Nanobody edits against octopus Glutaredoxin-C4

The target was Glutaredoxin-C4 from octopus: MGNIEELVLSKINSKKVVIFSKSFCPFCSKAKQAFKDHIGSIITPDDYEVMELEDHPDAEKILDYLLDFTGSRTVPRVFINGVCIGGGDETVRLNCAGDLRRQLEM

The starting nanobody, numbered sequentially like the target, was: QVQLQESGGGLVQAGGSLRLSCAASGRYLQHLTMGWFRQAPGKEREFVATVSLSFGTIVYADFVKGRFTLSRDNAKNMVYLQMNSLKPEDTAVYYCGARYVLRPGTSPEEYRYWGQGTQVTVSS

Structure prediction before any mutation:
């Protein structure tokens, strides 16, 4: 297993919610806000982690692997229980429909 | 890190059936795409069928459409190939292949982990 592959796979399996993000990205901010609505109710802050990529030395390699792994290299890349649910638009849509809460309870 | 073990090969008459099994062991197995490839003597390894373990998405090679069915048992980390209506041209070593990607691929070069292979021989 390559270093980038191991990093990504270990990260998405380490917390209930993992977001690959760039801190200035509006779509990333929208995804983060959708999860903030659930912190303190169905998840704790310890269930949630953001990996900011803009200063990461391996950012482009991580995004290249996420493209291969999930079909997209765009941020945010959002994982719940190790499963990619999509990006910012998909996350907001699921939250508005009540489906995000359902996935978080699983 | 992934180890793959095939079983279920053998000798069968034309028109018969066999079921191949592939057991995976290792870490993060739910993130694998895995499945079957085959190699007849003097030929290159060719795609048969693969499945994403997370999504259940299956892709079949055109030549096996309607005769072979791929299935999975995620609880056991097993993938099965049910082969029906077997023909002499299906004679080959069948290999289980896997890689950490979510979308099934059809090229053997995309796959990083391989089993030892199991021989399938179809007599006329």
């Amino acid at each position: 297993m390559g270093n980038i592959e191991e990093l990504v796979l270990s990260k998405i399996n380490s917390k209930k919610v993992v977001i690959f993000s760039k801190s200035f990205c509006p779509f990333c901010s929208k995804a983060k806000q959708a999860f903030k609505d659930h912190i303190g109710s169905i998840i704790t802050p310890d269930d949630y982690e953001v990996m900011e990529l803009e200063d990461h030395p391996d950012a482009e390699k991580i995004l290249d692997y996420l493209l291969d792994f999930t079909g997209s290299r765009t941020v945010p890349r959002v994982f719940i229980n190790g499963v990619c649910i999509g990006g910012g638009d998909e996350t907001v849509r699921l939250n508005c429909a009540g489906d995000l809460r359902r996935q978080l309870e699983m | 890190q992934v180890q793959l073990q095939e079983s279920g090969g053998g000798l069968v008459q034309a028109g018969g059936s066999l079921r191949l099994s592939c057991a995976a062991s290792g870490r993060y197995l739910q993130h694998l795409t895995m499945g079957w490839f085959r190699q007849a003597p003097g030929k290159e390894r060719e795609f048969v069928a693969t499945v994403s373990l997370s999504f259940g998405t299956i892709v079949y090679a055109d030549f096996v459409k309607g005769r072979f069915t791929l299935s999975r048992d995620n609880a056991k980390n097993m993938v099965y190939l049910q082969m029906n209506s077997l023909k002499p041209e299906d004679t080959a070593v069948y290999y289980c292949g896997a890689r950490y990607v979510l979308r099934p691929g059809t090229s053997p070069e995309e796959y990083r982990y391989w089993g030892q292979g199991t021989q399938v021989t179809v007599s006329s």

All structures and effects on binding described here were computed, not measured.

The first step, Y28N in CDR1, was predicted to be very harmful. The tyrosine had lain against the target's M1, L9, S10 and N13, and with asparagine the binder could not be placed reliably. A small polar side chain probably covered too little of this helix face.

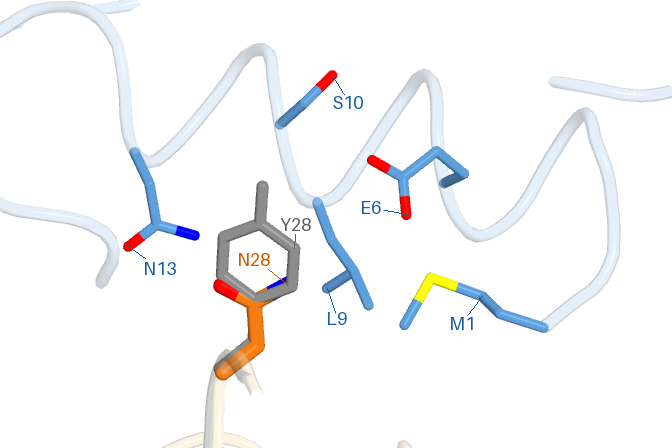
Y28N overlaid on the earlier pose near target L9, S10 and N13, with the old side chain gray, the new orange and the target blue. These views use one predicted model apiece and draw its polar contacts as dashes; some don't hold up in repeat predictions, and the text doesn't count them.

Step 2 combined Y100V, R112Q and Y113H in CDR3 and was predicted to be harmful. Y100 had contacted the target's M1, E5 and L9 and made a backbone hydrogen bond to Y65. R112 had met target M1 and formed a salt bridge with E5, while Y113 only grazed both. The new pose was uncertain, perhaps from losing a ring and a charge together.

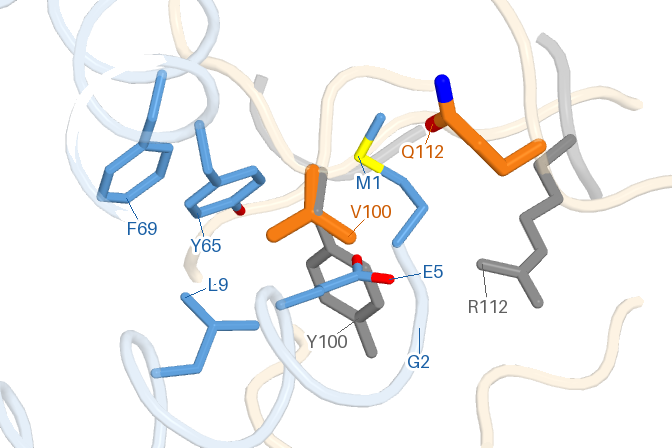
Y100V and R112Q near target M1, E5, L9 and Y65.

Step 3, F55Y in CDR2 with Y100W and R112L, was also predicted to be harmful. F55 had rested on the target's V83, and leucine could not replace R112's salt bridge. With no dependable model, the three effects could not be separated.

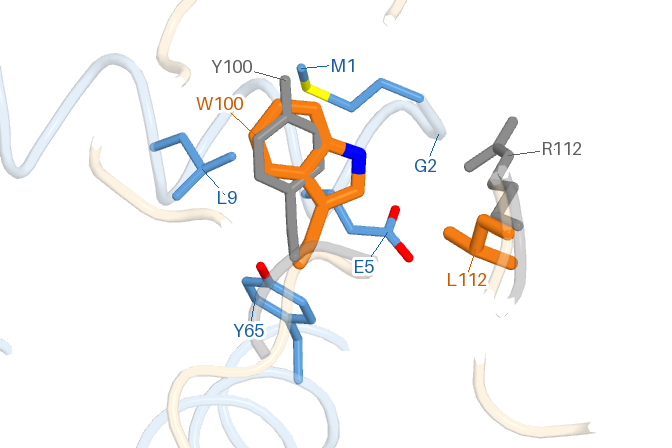
Y100W and R112L near target M1, E5 and L9.

Y100N and R103Y made up step 4, and the prediction was that they were harmful. Binder R103 had only brushed target G71, whereas asparagine removed Y100's ring from beside target M1 and L9. The pose was unresolved, and either edit could have been responsible.

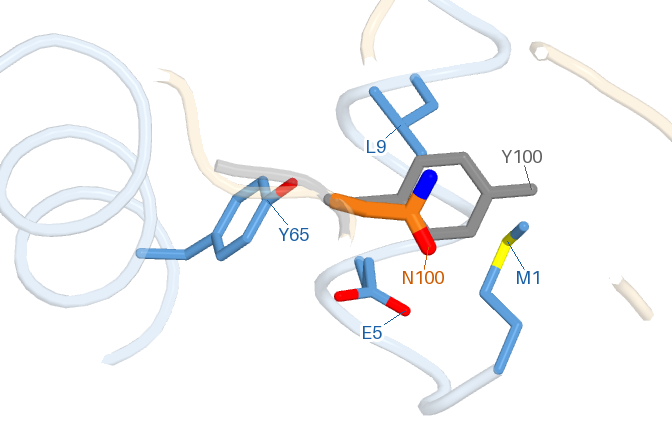
Y100N overlaid on the earlier pose near target M1, E5, L9 and Y65.

Step 5 paired Y100T with L102F and was predicted to be harmful. L102 had lain against the target's F69 and T70, with a hydrogen bond between its backbone and that of F69. No trustworthy pose emerged to show how either new side chain fitted.

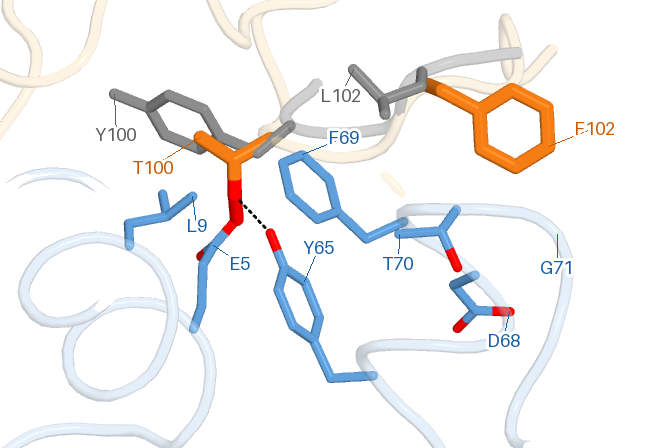
Y100T and L102F near target L9, Y65, F69 and T70.

L102V alone, in step 6, was predicted to be harmful and left the placement in doubt. Valine is shorter and branches close to the backbone, so it may have lacked the reach to cover the target's F69 and T70.

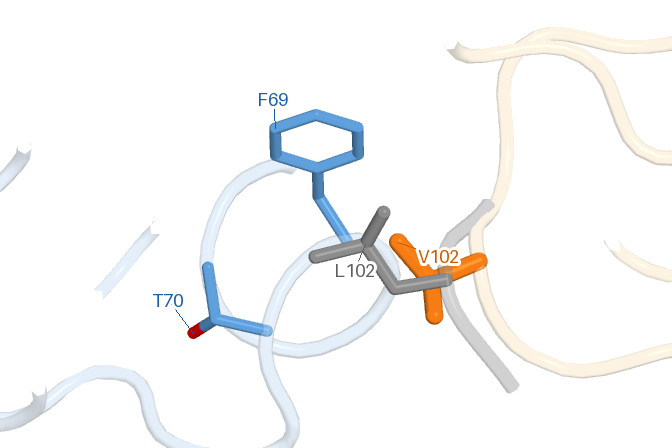
L102V beside target F69 and T70.

For step 7, R103Q, the predicted effect was very harmful, and no reliable complex was found. The arginine's slight contact with target G71 did not explain so large a loss.

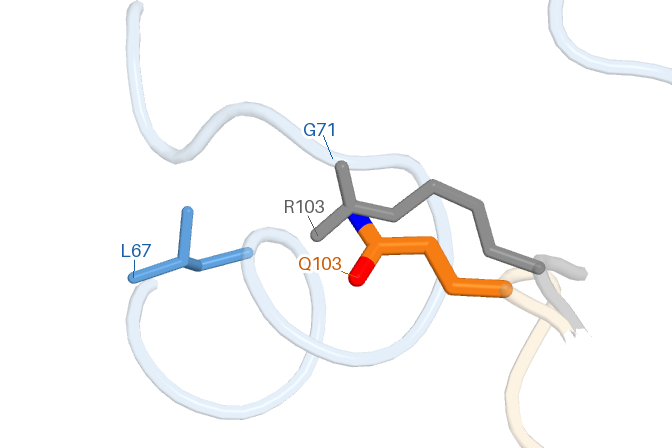
R103Q overlaid on the earlier pose near target L67 and G71.

Step 8 brought together Y28W, H31G and V101M. It was predicted to be very helpful and became the running best. W28 met the same target residues as the tyrosine, M1, L9, S10 and N13, with a broader ring. G31 gave up the histidine's contacts with target L9 and G82 and its hydrogen bond to N13, and only skimmed F69. Where V101 had pressed against target D68, M101 lightly touched D68 and F69.

Elsewhere, binder S54 gained contact with target V83, Y100 with F69 and L102 with C84, while Y100 lost its bond to Y65. The loops may have settled closer to the target's hydrophobic surface, but no single edit could be credited.

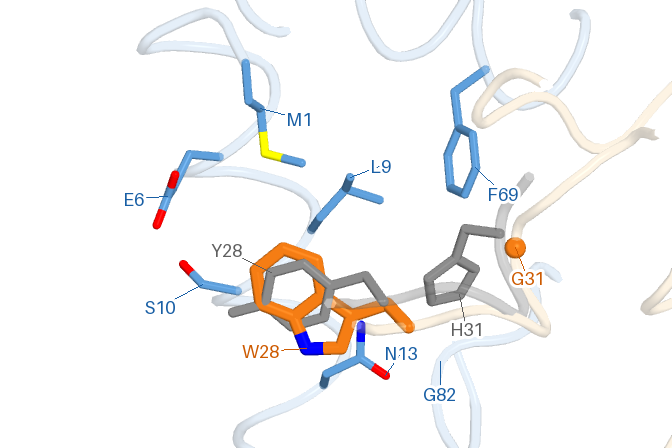
Y28W and H31G near target L9, S10, N13 and F69.

Step 9 tried Y100W by itself, which was predicted to be very harmful. The tyrosine had sat among the target's M1, L9 and F69, and the variant's pose was uncertain. Since smaller residues had also fared poorly, though always alongside other edits, this site seemed to favor a particular shape over sheer bulk.

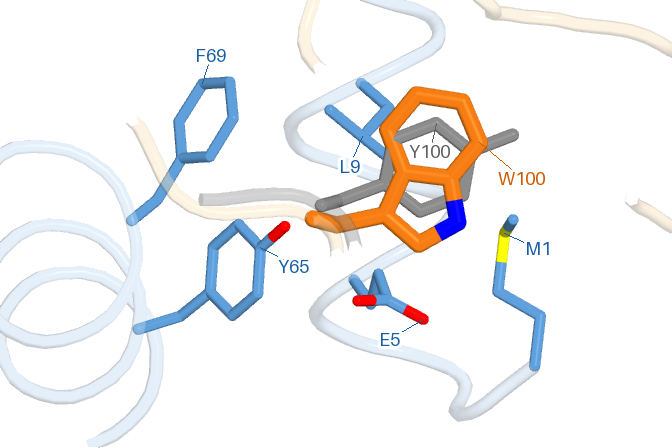
Y100W overlaid on the earlier pose near target M1, L9 and F69.

W28H, S54V and M101Y, in step 10, were together predicted to be very harmful. Histidine offered the target's L9 a smaller, more polar ring, valine altered the contact with target V83, and tyrosine added bulk near D68 and F69. The model was too uncertain to single out a cause.

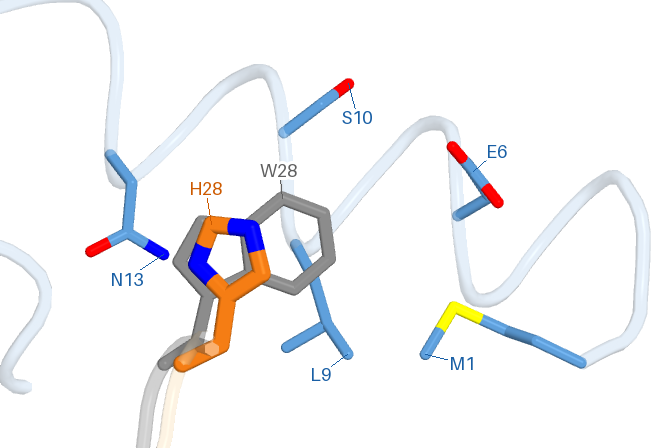
W28H overlaid on the earlier pose near target M1, L9, S10 and N13.

Step 11, W28L alone, was predicted to be very harmful, again without a credible pose. Leucine is hydrophobic but cannot match tryptophan's flat face. Together with Y28N, this suggested that the target's surface around L9, S10 and N13 favored a broad aromatic ring.

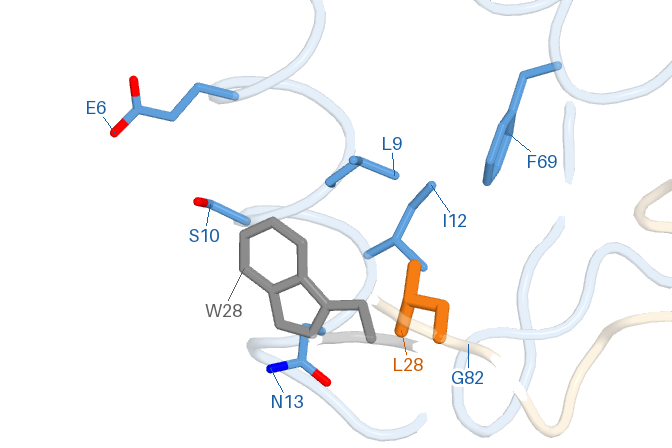
W28L near target L9, S10 and N13.

In step 12, F55W was predicted to be helpful and gave a new running best. The phenylalanine had contacted target V83, whereas tryptophan reached T70 and C84 and hydrogen-bonded to the C84 backbone. Binder L102 lost its own contact with C84. Tryptophan's ring NH, a donor that phenylalanine lacks, probably suited this strand of the target.

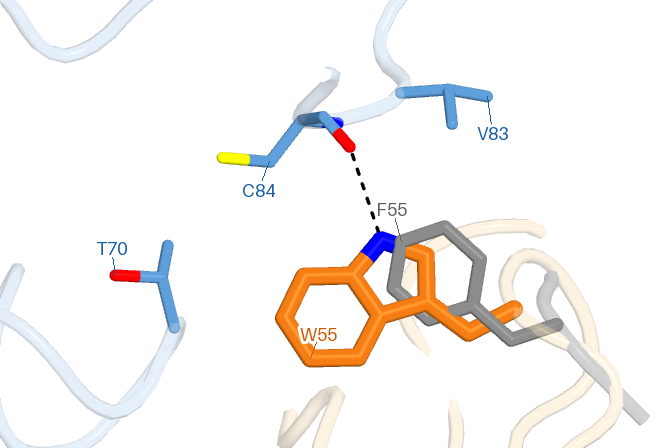
F55W beside target T70, V83 and C84.

Q30H with G31W, step 13, was predicted to be very harmful. Q30 had been only loosely in touch with the target's N81 and V83, and G31 with F69. Tryptophan may have crowded the space glycine left open, although no firm pose was available to confirm it.

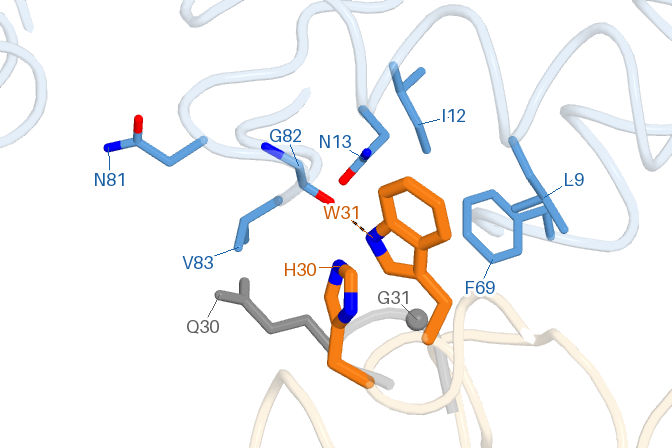
G31W and Q30H near target N13, F69, N81 and V83.

Step 14 joined R99K to L102F, a pair predicted to be helpful and carried forward as the running best. K99 kept the arginine's salt bridge with target D68. F102 retained the backbone bond to target F69 and the contacts with F69 and T70, and extended to V83 and C84, while binder W55 lost touch with T70. Fuller coverage of this hydrophobic patch was a plausible cause, though neither edit was isolated. L102F had also appeared in step 5, so that loss may have reflected Y100T or the earlier background.

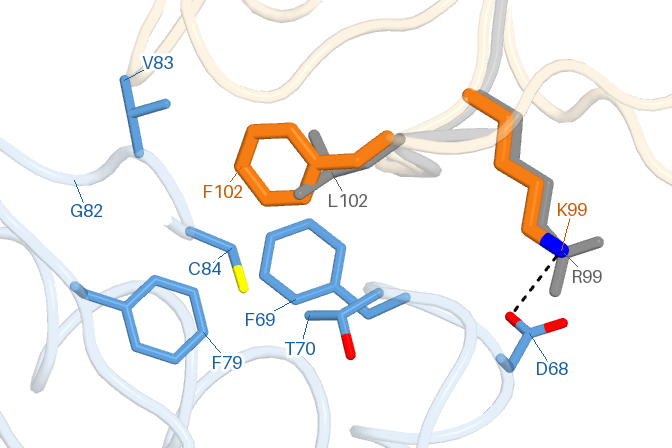
L102F and R99K near target D68, F69, T70, V83 and C84.

The prediction for step 15, S54A with R112G and Y113R, was very harmful. S54 had contacted target V83, R112 had paired with E5, and Y113 had just reached M1. The binder's position became unclear. Losing the salt bridge was one possible reason, and the arginine next door did not rescue the design.

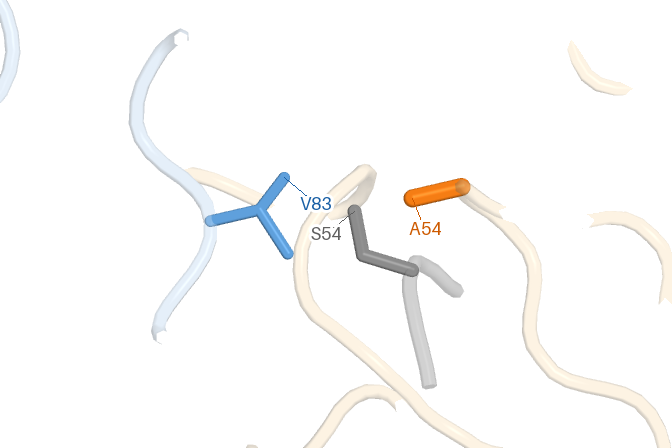
S54A beside target V83.

Step 16 made S54F, K99Y and Y100I, and was predicted to be very harmful. It put a large ring where serine had met target V83, removed the charge facing D68, and took away the ring beside M1, L9 and F69. Any of these might have accounted for the unresolved complex.

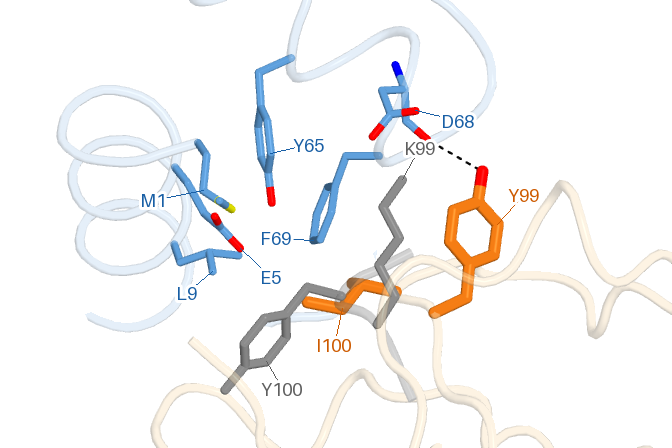
Y100I and K99Y near target M1, L9, D68 and F69.

Y100M, R103S and Y113W followed in step 17 and were predicted to be very harmful. Flexible methionine may have filled Y100's site poorly, but the step also replaced R103, which lightly touched target F69 and G71 and had already proved sensitive. Y113 had been marginal, near target M1. No convincing pose was obtained.

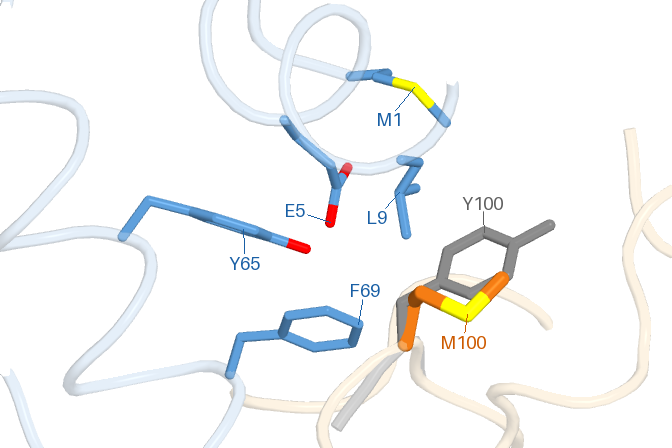
Y100M overlaid on the earlier pose near target M1, L9 and F69.

Step 18, with S54D, Y100E and M101S, was likewise predicted to be very harmful. It introduced negative charges at positions facing the target's hydrophobic V83, L9 and F69, and shortened the side chain near D68. Burying acids is costly and target E5 might have repelled E100, but the uncertain pose left this as inference.

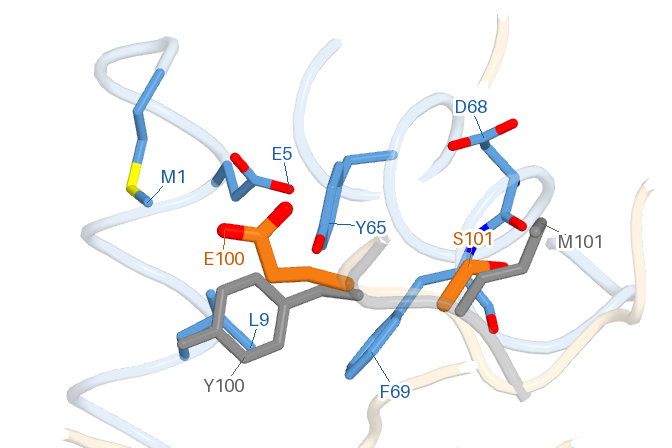
Y100E and M101S overlaid on the earlier pose near target E5, L9, D68 and F69.

In step 19, W55Y and F102W were predicted to be very harmful. Y55 still hydrogen-bonded to the target's C84 backbone, but its ring contact moved from C84 to V83. W102 kept the backbone bond and the contacts with target F69 and T70, yet exchanged V83 and C84 for G71. Binder W28 gained contact with target E6, and Q30 lost a hydrogen bond to N13. Keeping both backbone bonds was not enough, possibly because the rings no longer covered C84.

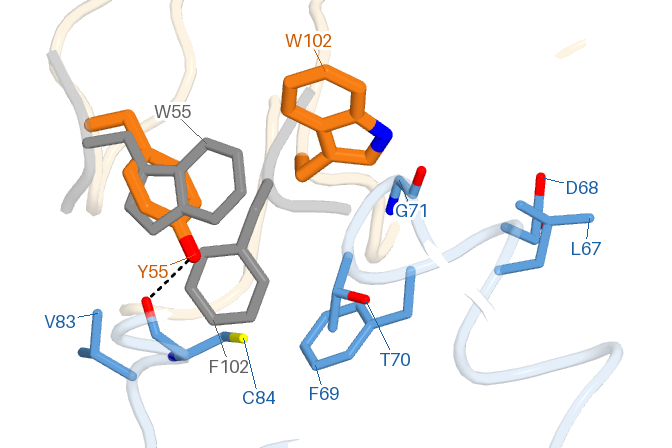
F102W and W55Y near target F69, T70, G71, V83 and C84.

The overall best came from step 14 and carried Y28W, H31G, F55W, R99K, V101M and L102F. Its interface was modelled with confidence, and it was predicted to bind much better than the start.

Its sequence was: QVQLQESGGGLVQAGGSLRLSCAASGRWLQGLTMGWFRQAPGKEREFVATVSLSWGTIVYADFVKGRFTLSRDNAKNMVYLQMNSLKPEDTAVYYCGAKYMFRPGTSPEEYRYWGQGTQVTVSS

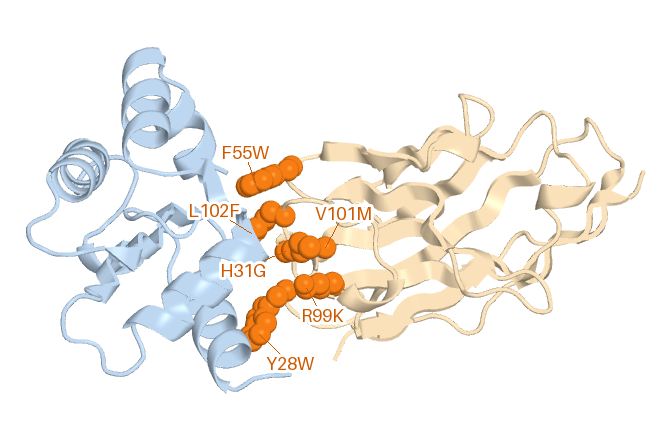
The whole final complex, with the target pale blue, the binder pale orange and side chains that differ from the start as orange spheres.

The predictions favored four aromatic binder residues: W28 across the target's L9, S10 and N13, Y100 among M1, L9 and F69, W55 against C84 and bonded to its backbone, and F102 over F69, T70, V83 and C84 with a backbone bond to F69. Around them, the binder's positive R27, K99 and R112 paired with target E6, D68 and E5, although none was tested alone. Binder Q30 hydrogen-bonded to target N13, and the small S54 lay against V83.

The predictions disfavored smaller non-aromatic residues at binder position 28, valine at 102 and glutamine at 103, despite R103's slight contact. Every variant that replaced Y100 did worse, as did those that changed S54, removed the charge at 99 or 112, or put tryptophan at 31 or 102, though almost all carried other edits too. The target appeared to favor rings sized to each hydrophobic patch, with positive side chains facing its acidic residues.